# Editing a minibinder against dihydrofolate reductase

The target was dihydrofolate reductase from Araneoidea.

Target sequence: MQNSKMALHIIAAACENMGIGQKGQLPWRLKTEMAFFKEKTLTTQCEGKQNAVIMGRKTWFSMPEKYRPLPGRINIVLTTTQLDLKGPDYVTDSFEKAVEWLQSPSMKDKVDKIFVIGGEAVYKIAMDSDYHQIIYLTRIHKNFECDSFFPHVDPEKYSLTEPKDVPEGIQEENGIKYNYEVYIKNQKEE

Starting binder: MDELRRRLYRRRAEEFAEELAEEFKRISSSWDWWRYFVLIEHFGDVLDDEDFDELFDRLDELMR

Every structure and every change in binding described here came from a computer model's assessment of the interface, not from measurement.

## The central helix and its neighbours

The first mutant combined Tyr36→Gln and Phe56→Met, and was predicted to diminish binding sharply. In the parent sequence, Tyr36 on the central helix hydrogen-bonded to target Arg29 and, with Phe56 on the third helix, lay against target Arg29 and Met34. The mutant could not be placed reliably, but its flexible side chains may have covered that patch less well than rings.

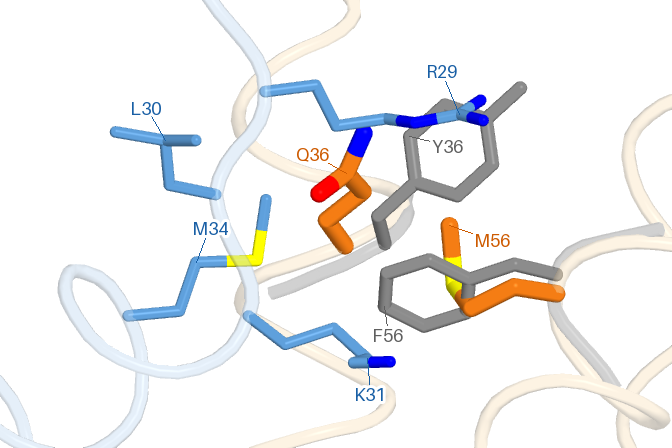
Tyr36→Gln and Phe56→Met laid onto the parent's pose, with old side chains gray, new ones orange, and target Arg29, Lys31 and Met34 blue. The close-ups each come from a single predicted structure, whose polar contacts are dashed; the text goes by what most predictions agree on, which may be fewer bonds.

Asp32→Arg with Ile40→Ser, both on the central helix, lowered predicted binding. Arg32 hydrogen-bonded to the backbone of target Gly24, replacing a bond to Gln25. Ile40 had rested on target Met34 and Ala35, whereas the small, polar serine only grazed the surface. Lost hydrophobic packing was a plausible cause, though neither edit was tested alone.

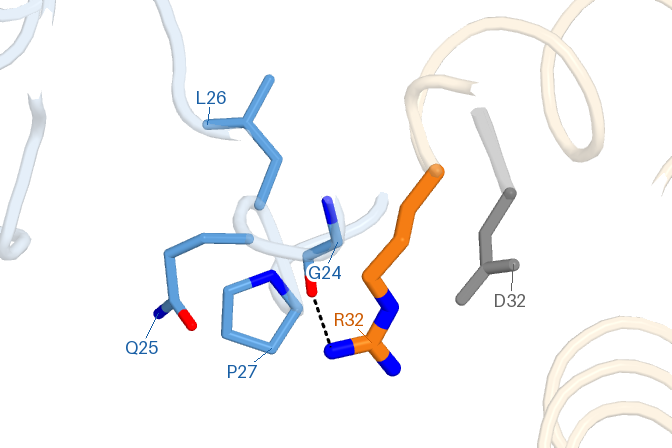
Asp32→Arg beside target Gly24, Gln25 and Leu26.

A large drop in predicted binding followed Trp33→Gly with Tyr36→Glu. Trp33 had lain against target Leu26 and Met34, and Tyr36 against Arg29 and Met34. No dependable pose emerged, but both rings were gone, and glycine also tends to destabilize helices.

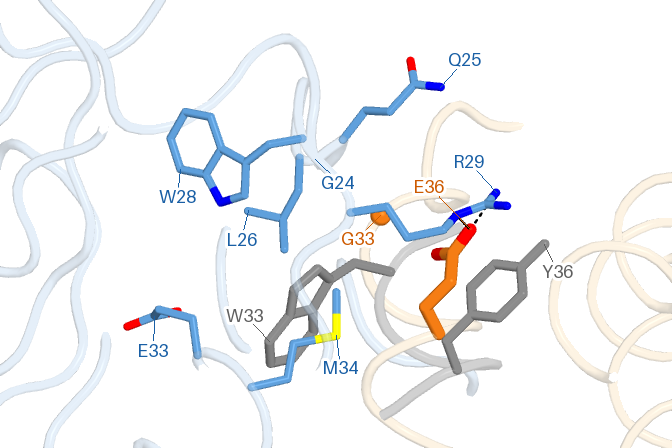
Trp33→Gly and Tyr36→Glu near target Leu26, Arg29 and Met34.

Glu23→Val, on the first helix, was predicted to diminish binding greatly by itself. The glutamate had touched target Lys66, and the mutant's placement was uncertain. Short, branched valine may have lacked the reach, charge or helix preference needed there.

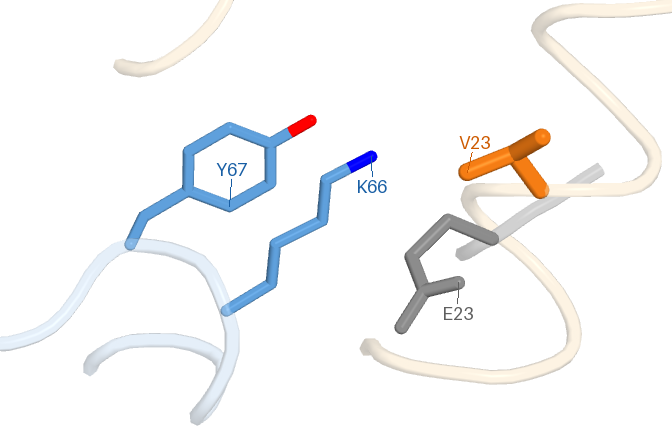
Glu23→Val next to target Lys66 and Tyr67.

Together, Tyr36→Arg and Phe37→Tyr were predicted to boost binding, and both entered the parent sequence. Tyr37 kept the ring's contacts with target Met34, Phe37 and Lys38, while its hydroxyl offered a new hydrogen bond to target Arg73. Arg36 still lay along target Arg29 and Met34, but traded a hydrogen bond for a close approach of like charges. The chemistry pointed toward Tyr37, although the pair left the credit unresolved.

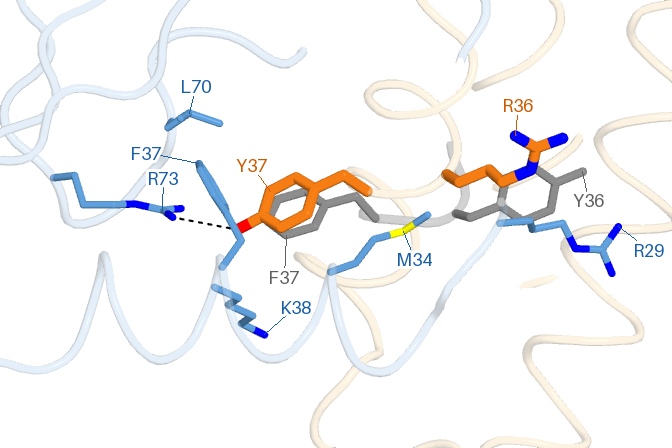
Phe37→Tyr and Tyr36→Arg among target Arg29, Met34, Phe37, Lys38 and Arg73.

## Around the start of the central helix

Trp31→Ser, in the loop before the central helix, boosted predicted binding and was carried forward. The tryptophan had leaned on target Gly21, Gly24 and Ser62, while serine only brushed Gly24 and Ser62. Binder Trp34 now reached target Ile117, suggesting that a less bulky loop let the helix settle more closely.

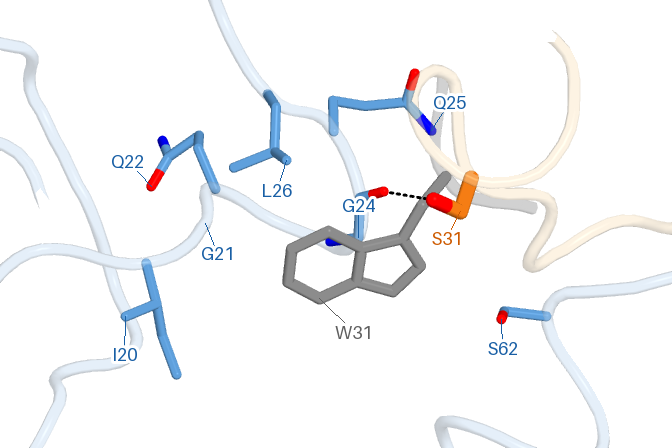
Trp31→Ser near target Gly21, Gly24 and Ser62.

Pairing Trp33→Phe with the reversion Arg36→Tyr was predicted to diminish binding. Phe33 retained contact with target Leu26, Met34 and Phe37 but, lacking tryptophan's ring NH, lost the hydrogen bond to target Glu33. Tyr36 removed the like-charge pairing with target Arg29. Any relief there may have been outweighed by the loss at position 33.

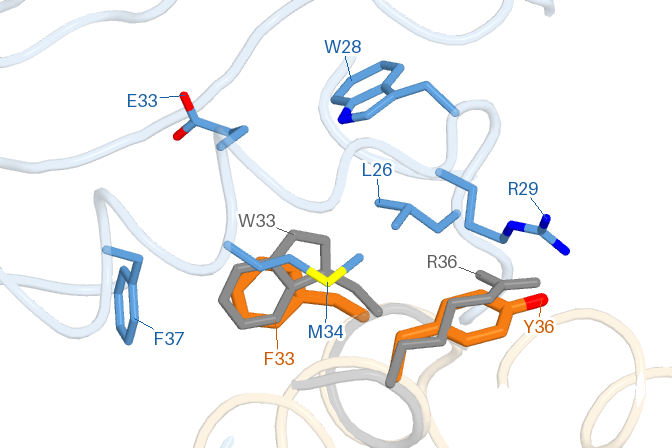
Trp33→Phe and Arg36→Tyr with target Leu26, Arg29, Glu33 and Met34.

Predicted binding fell steeply with Asp32→Phe and Ile40→Thr. In the parent sequence, Asp32 touched target Gln25 and Ile40 touched target Met34. Without a trustworthy pose the cause remained open, though this mutant again removed the aspartate and made position 40 smaller and more polar.

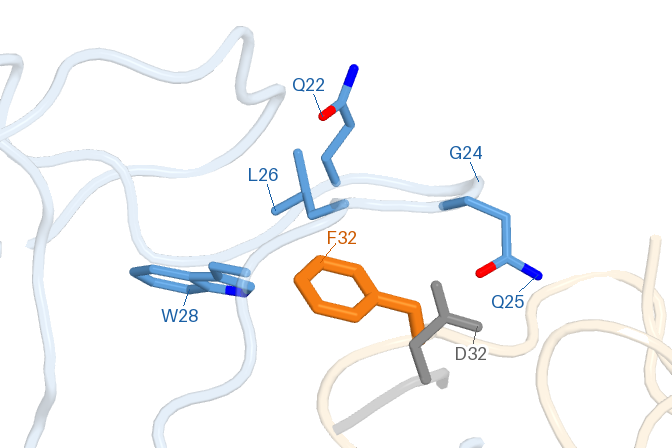
Asp32→Phe alongside target Gly24, Gln25 and Leu26.

Asp32→Tyr alone was also predicted to diminish binding greatly. The ring spread from target Gln25 onto Gly24 and Leu26, but binder Phe24 lost target Met63 and Tyr67, and binder Ile27 lost Met63. Bulk here may have shifted the binder, gaining local contact at the expense of packing elsewhere.

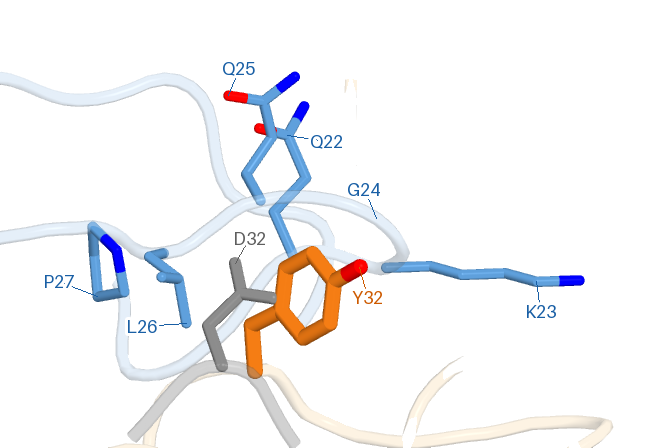
Asp32→Tyr near target Gly24, Gln25 and Leu26, with the old binder laid onto the new pose.

## The face toward target Arg29 through Lys38

Asp45→Gly, in the loop after the central helix, left predicted binding essentially unchanged and was not kept. The salt bridge to target Lys38 disappeared, and glycine made no lasting contact. That bridge apparently contributed little, as is common when water competes for the charges.

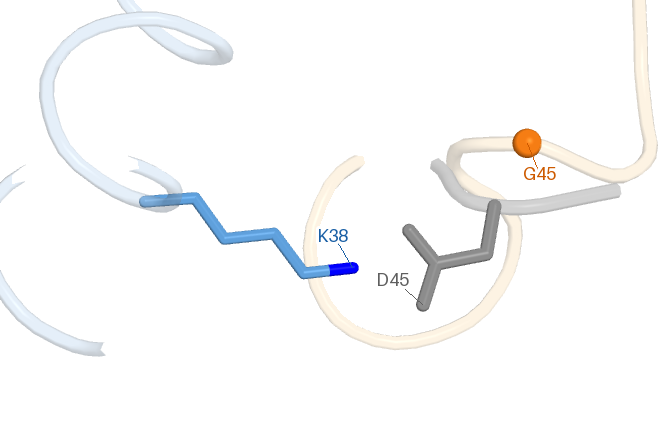
Asp45→Gly opposite target Lys38.

The mutant carrying Glu19→Leu and Phe56→Gln showed a large loss of predicted binding. On the first helix, leucine gave up Glu19's salt bridge to target Lys66. On the third, glutamine kept contact with target Arg29 but not with Lys31 or Met34, which the ring had covered. Either loss could have been responsible.

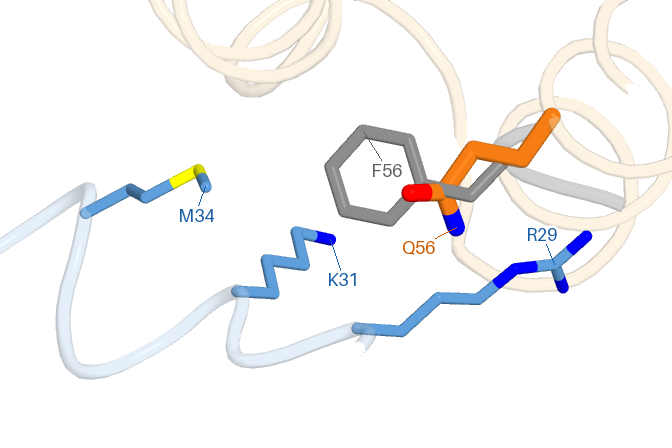
Phe56→Gln facing target Arg29, Lys31 and Met34.

Phe52→Arg with Phe56→Val, both on the third helix, was likewise expected to diminish binding sharply. Arg52 still touched target Lys31 but brought a positive charge toward it. Val56 reached target Arg29 and Lys31 yet fell short of Met34, again suggesting a role for the larger ring.

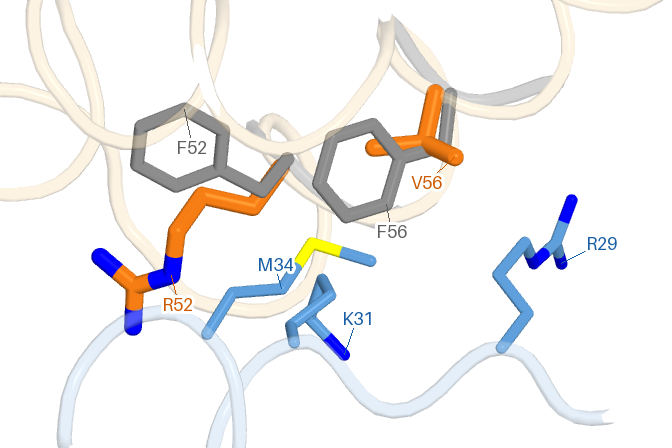
Phe56→Val and Phe52→Arg beside target Arg29, Lys31 and Met34.

Combining Tyr37→Val with Asp45→Gly greatly diminished predicted binding. The complex could not be modelled with confidence, but Asp45→Gly alone had made little difference, which implicated Tyr37→Val. Valine could not supply the hydroxyl for target Arg73, and probably could not span target Met34, Phe37 and Lys38.

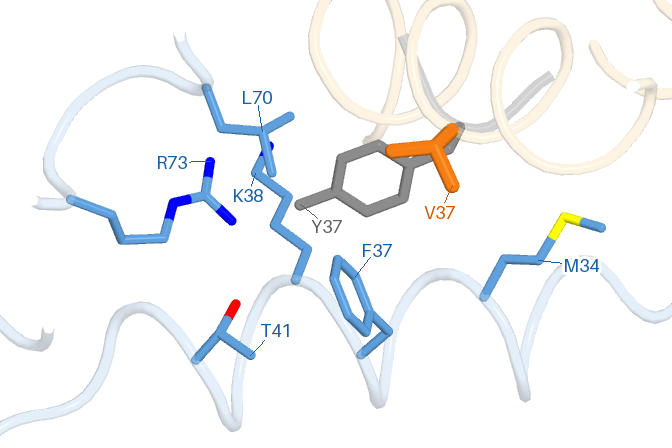
Tyr37→Val amid target Met34, Phe37, Lys38 and Arg73.

## The target's Tyr67 loop and Met34 helix

Leu8→Ile with Val38→Leu was predicted to boost binding, and this mutant became the parent sequence. Position 8, on the first helix, had no stable target contact before or after. On the central helix, Leu38 met target Tyr67 as valine had, while binder Glu19 gained a hydrogen bond to Tyr67 and binder Ile40 regained target Ala35. Leucine's reach and helix preference may have helped, but the edits were not separated.

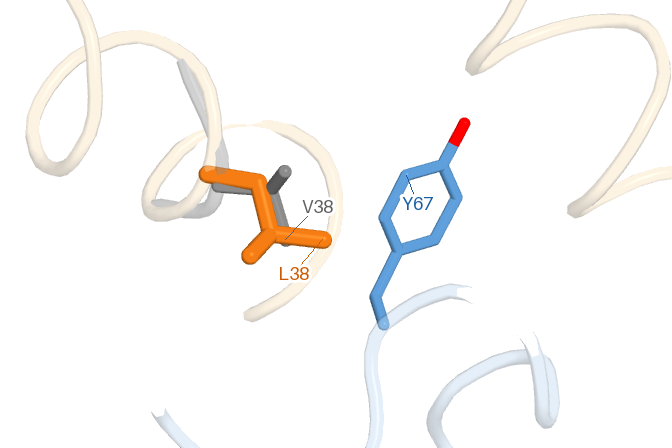
Val38→Leu against target Tyr67.

Trp33→Arg plus Asp57→Asn cut predicted binding severely. Arg33 kept only target Leu26, losing tryptophan's contacts with Met34 and Phe37 and its hydrogen bond to Glu33. On the third helix, Asn57 reduced a salt bridge with target Arg29 to a hydrogen bond. A charge probably suited the largely hydrophobic site at position 33 poorly, though both edits may have mattered.

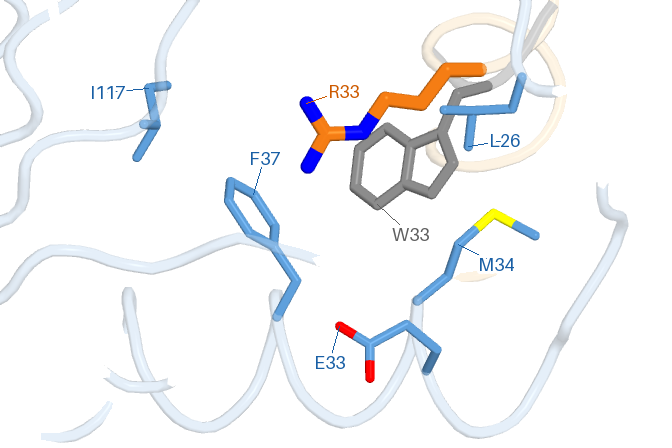
Trp33→Arg among target Leu26, Glu33, Met34 and Phe37.

Binding was predicted to diminish with Glu19→Asp and Phe52→Asp. Asp19 preserved the bonds to target Lys66 and Tyr67 but no longer rested against the tyrosine, and binder Phe24 lost target Met63 and Tyr67. Asp52 formed a salt bridge with target Lys31, which apparently did not make up for the lost packing.

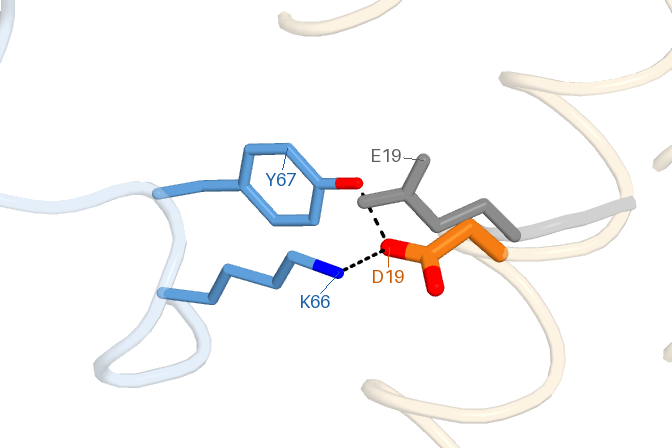
Glu19→Asp beside target Lys66 and Tyr67.

Glu23→His with Phe52→Tyr brought a steep decline in predicted binding. His23 still touched target Pro64, Lys66 and Tyr67, and Tyr52 still touched target Lys31, so the local contacts did not explain the result. Elsewhere, binder Phe24 again parted from target Met63 and Tyr67.

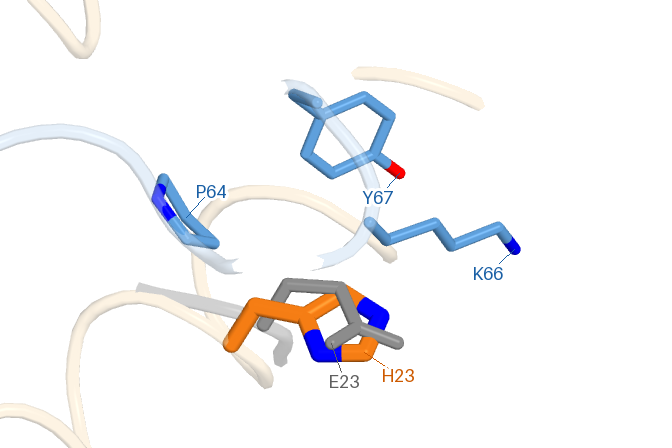
Glu23→His near target Pro64, Lys66 and Tyr67.

## The whole interface

The best design carried Leu8→Ile, Trp31→Ser, Tyr36→Arg, Phe37→Tyr and Val38→Leu, which together were predicted to boost binding greatly over the start.

Final binder: MDELRRRIYRRRAEEFAEELAEEFKRISSSSDWWRRYLLIEHFGDVLDDEDFDELFDRLDELMR

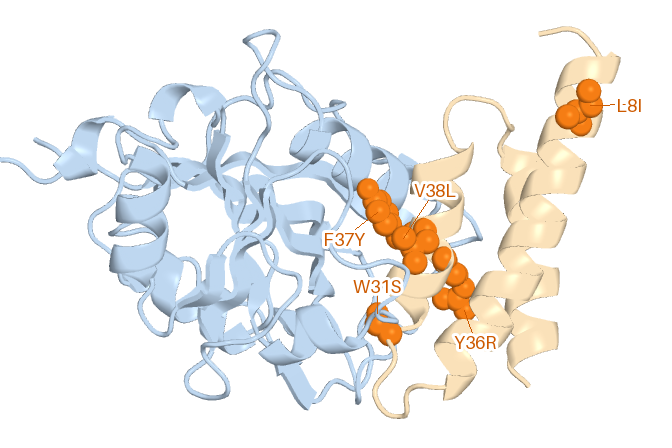
The final complex, with the target pale blue, the binder pale orange and side chains that differ from the start as orange spheres.

The predictions favored an aromatic core around target Met34. Binder Trp33 and Tyr37 combined ring packing with hydrogen bonds to target Glu33 and Arg73 respectively, supported by the binder's hydrophobic Ile40 and Phe56. Binder Trp34, never edited, lay among target Phe37, Met63, Leu70 and Ile117. At the target's Lys66 and Tyr67, the preferred binder offered glutamates at positions 19 and 23 beside hydrophobic Phe24 and Leu38. It also had a small serine at 31, aspartate at 32 and phenylalanine at 52, and it accommodated arginine at 36. Acidic residues on its third helix faced target Arg29 and Lys31, whereas binder Asp45 appeared dispensable.

The predictions argued against bulky rings at binder positions 31 and 32, valine at 23, and loss of the ring at 37. On the less direct evidence of paired edits, they also disfavored replacing Trp33, Ile40, Phe52 or Phe56. An added local contact was no guarantee of better predicted binding, particularly when binder Phe24 lost its packing against target Met63 and Tyr67.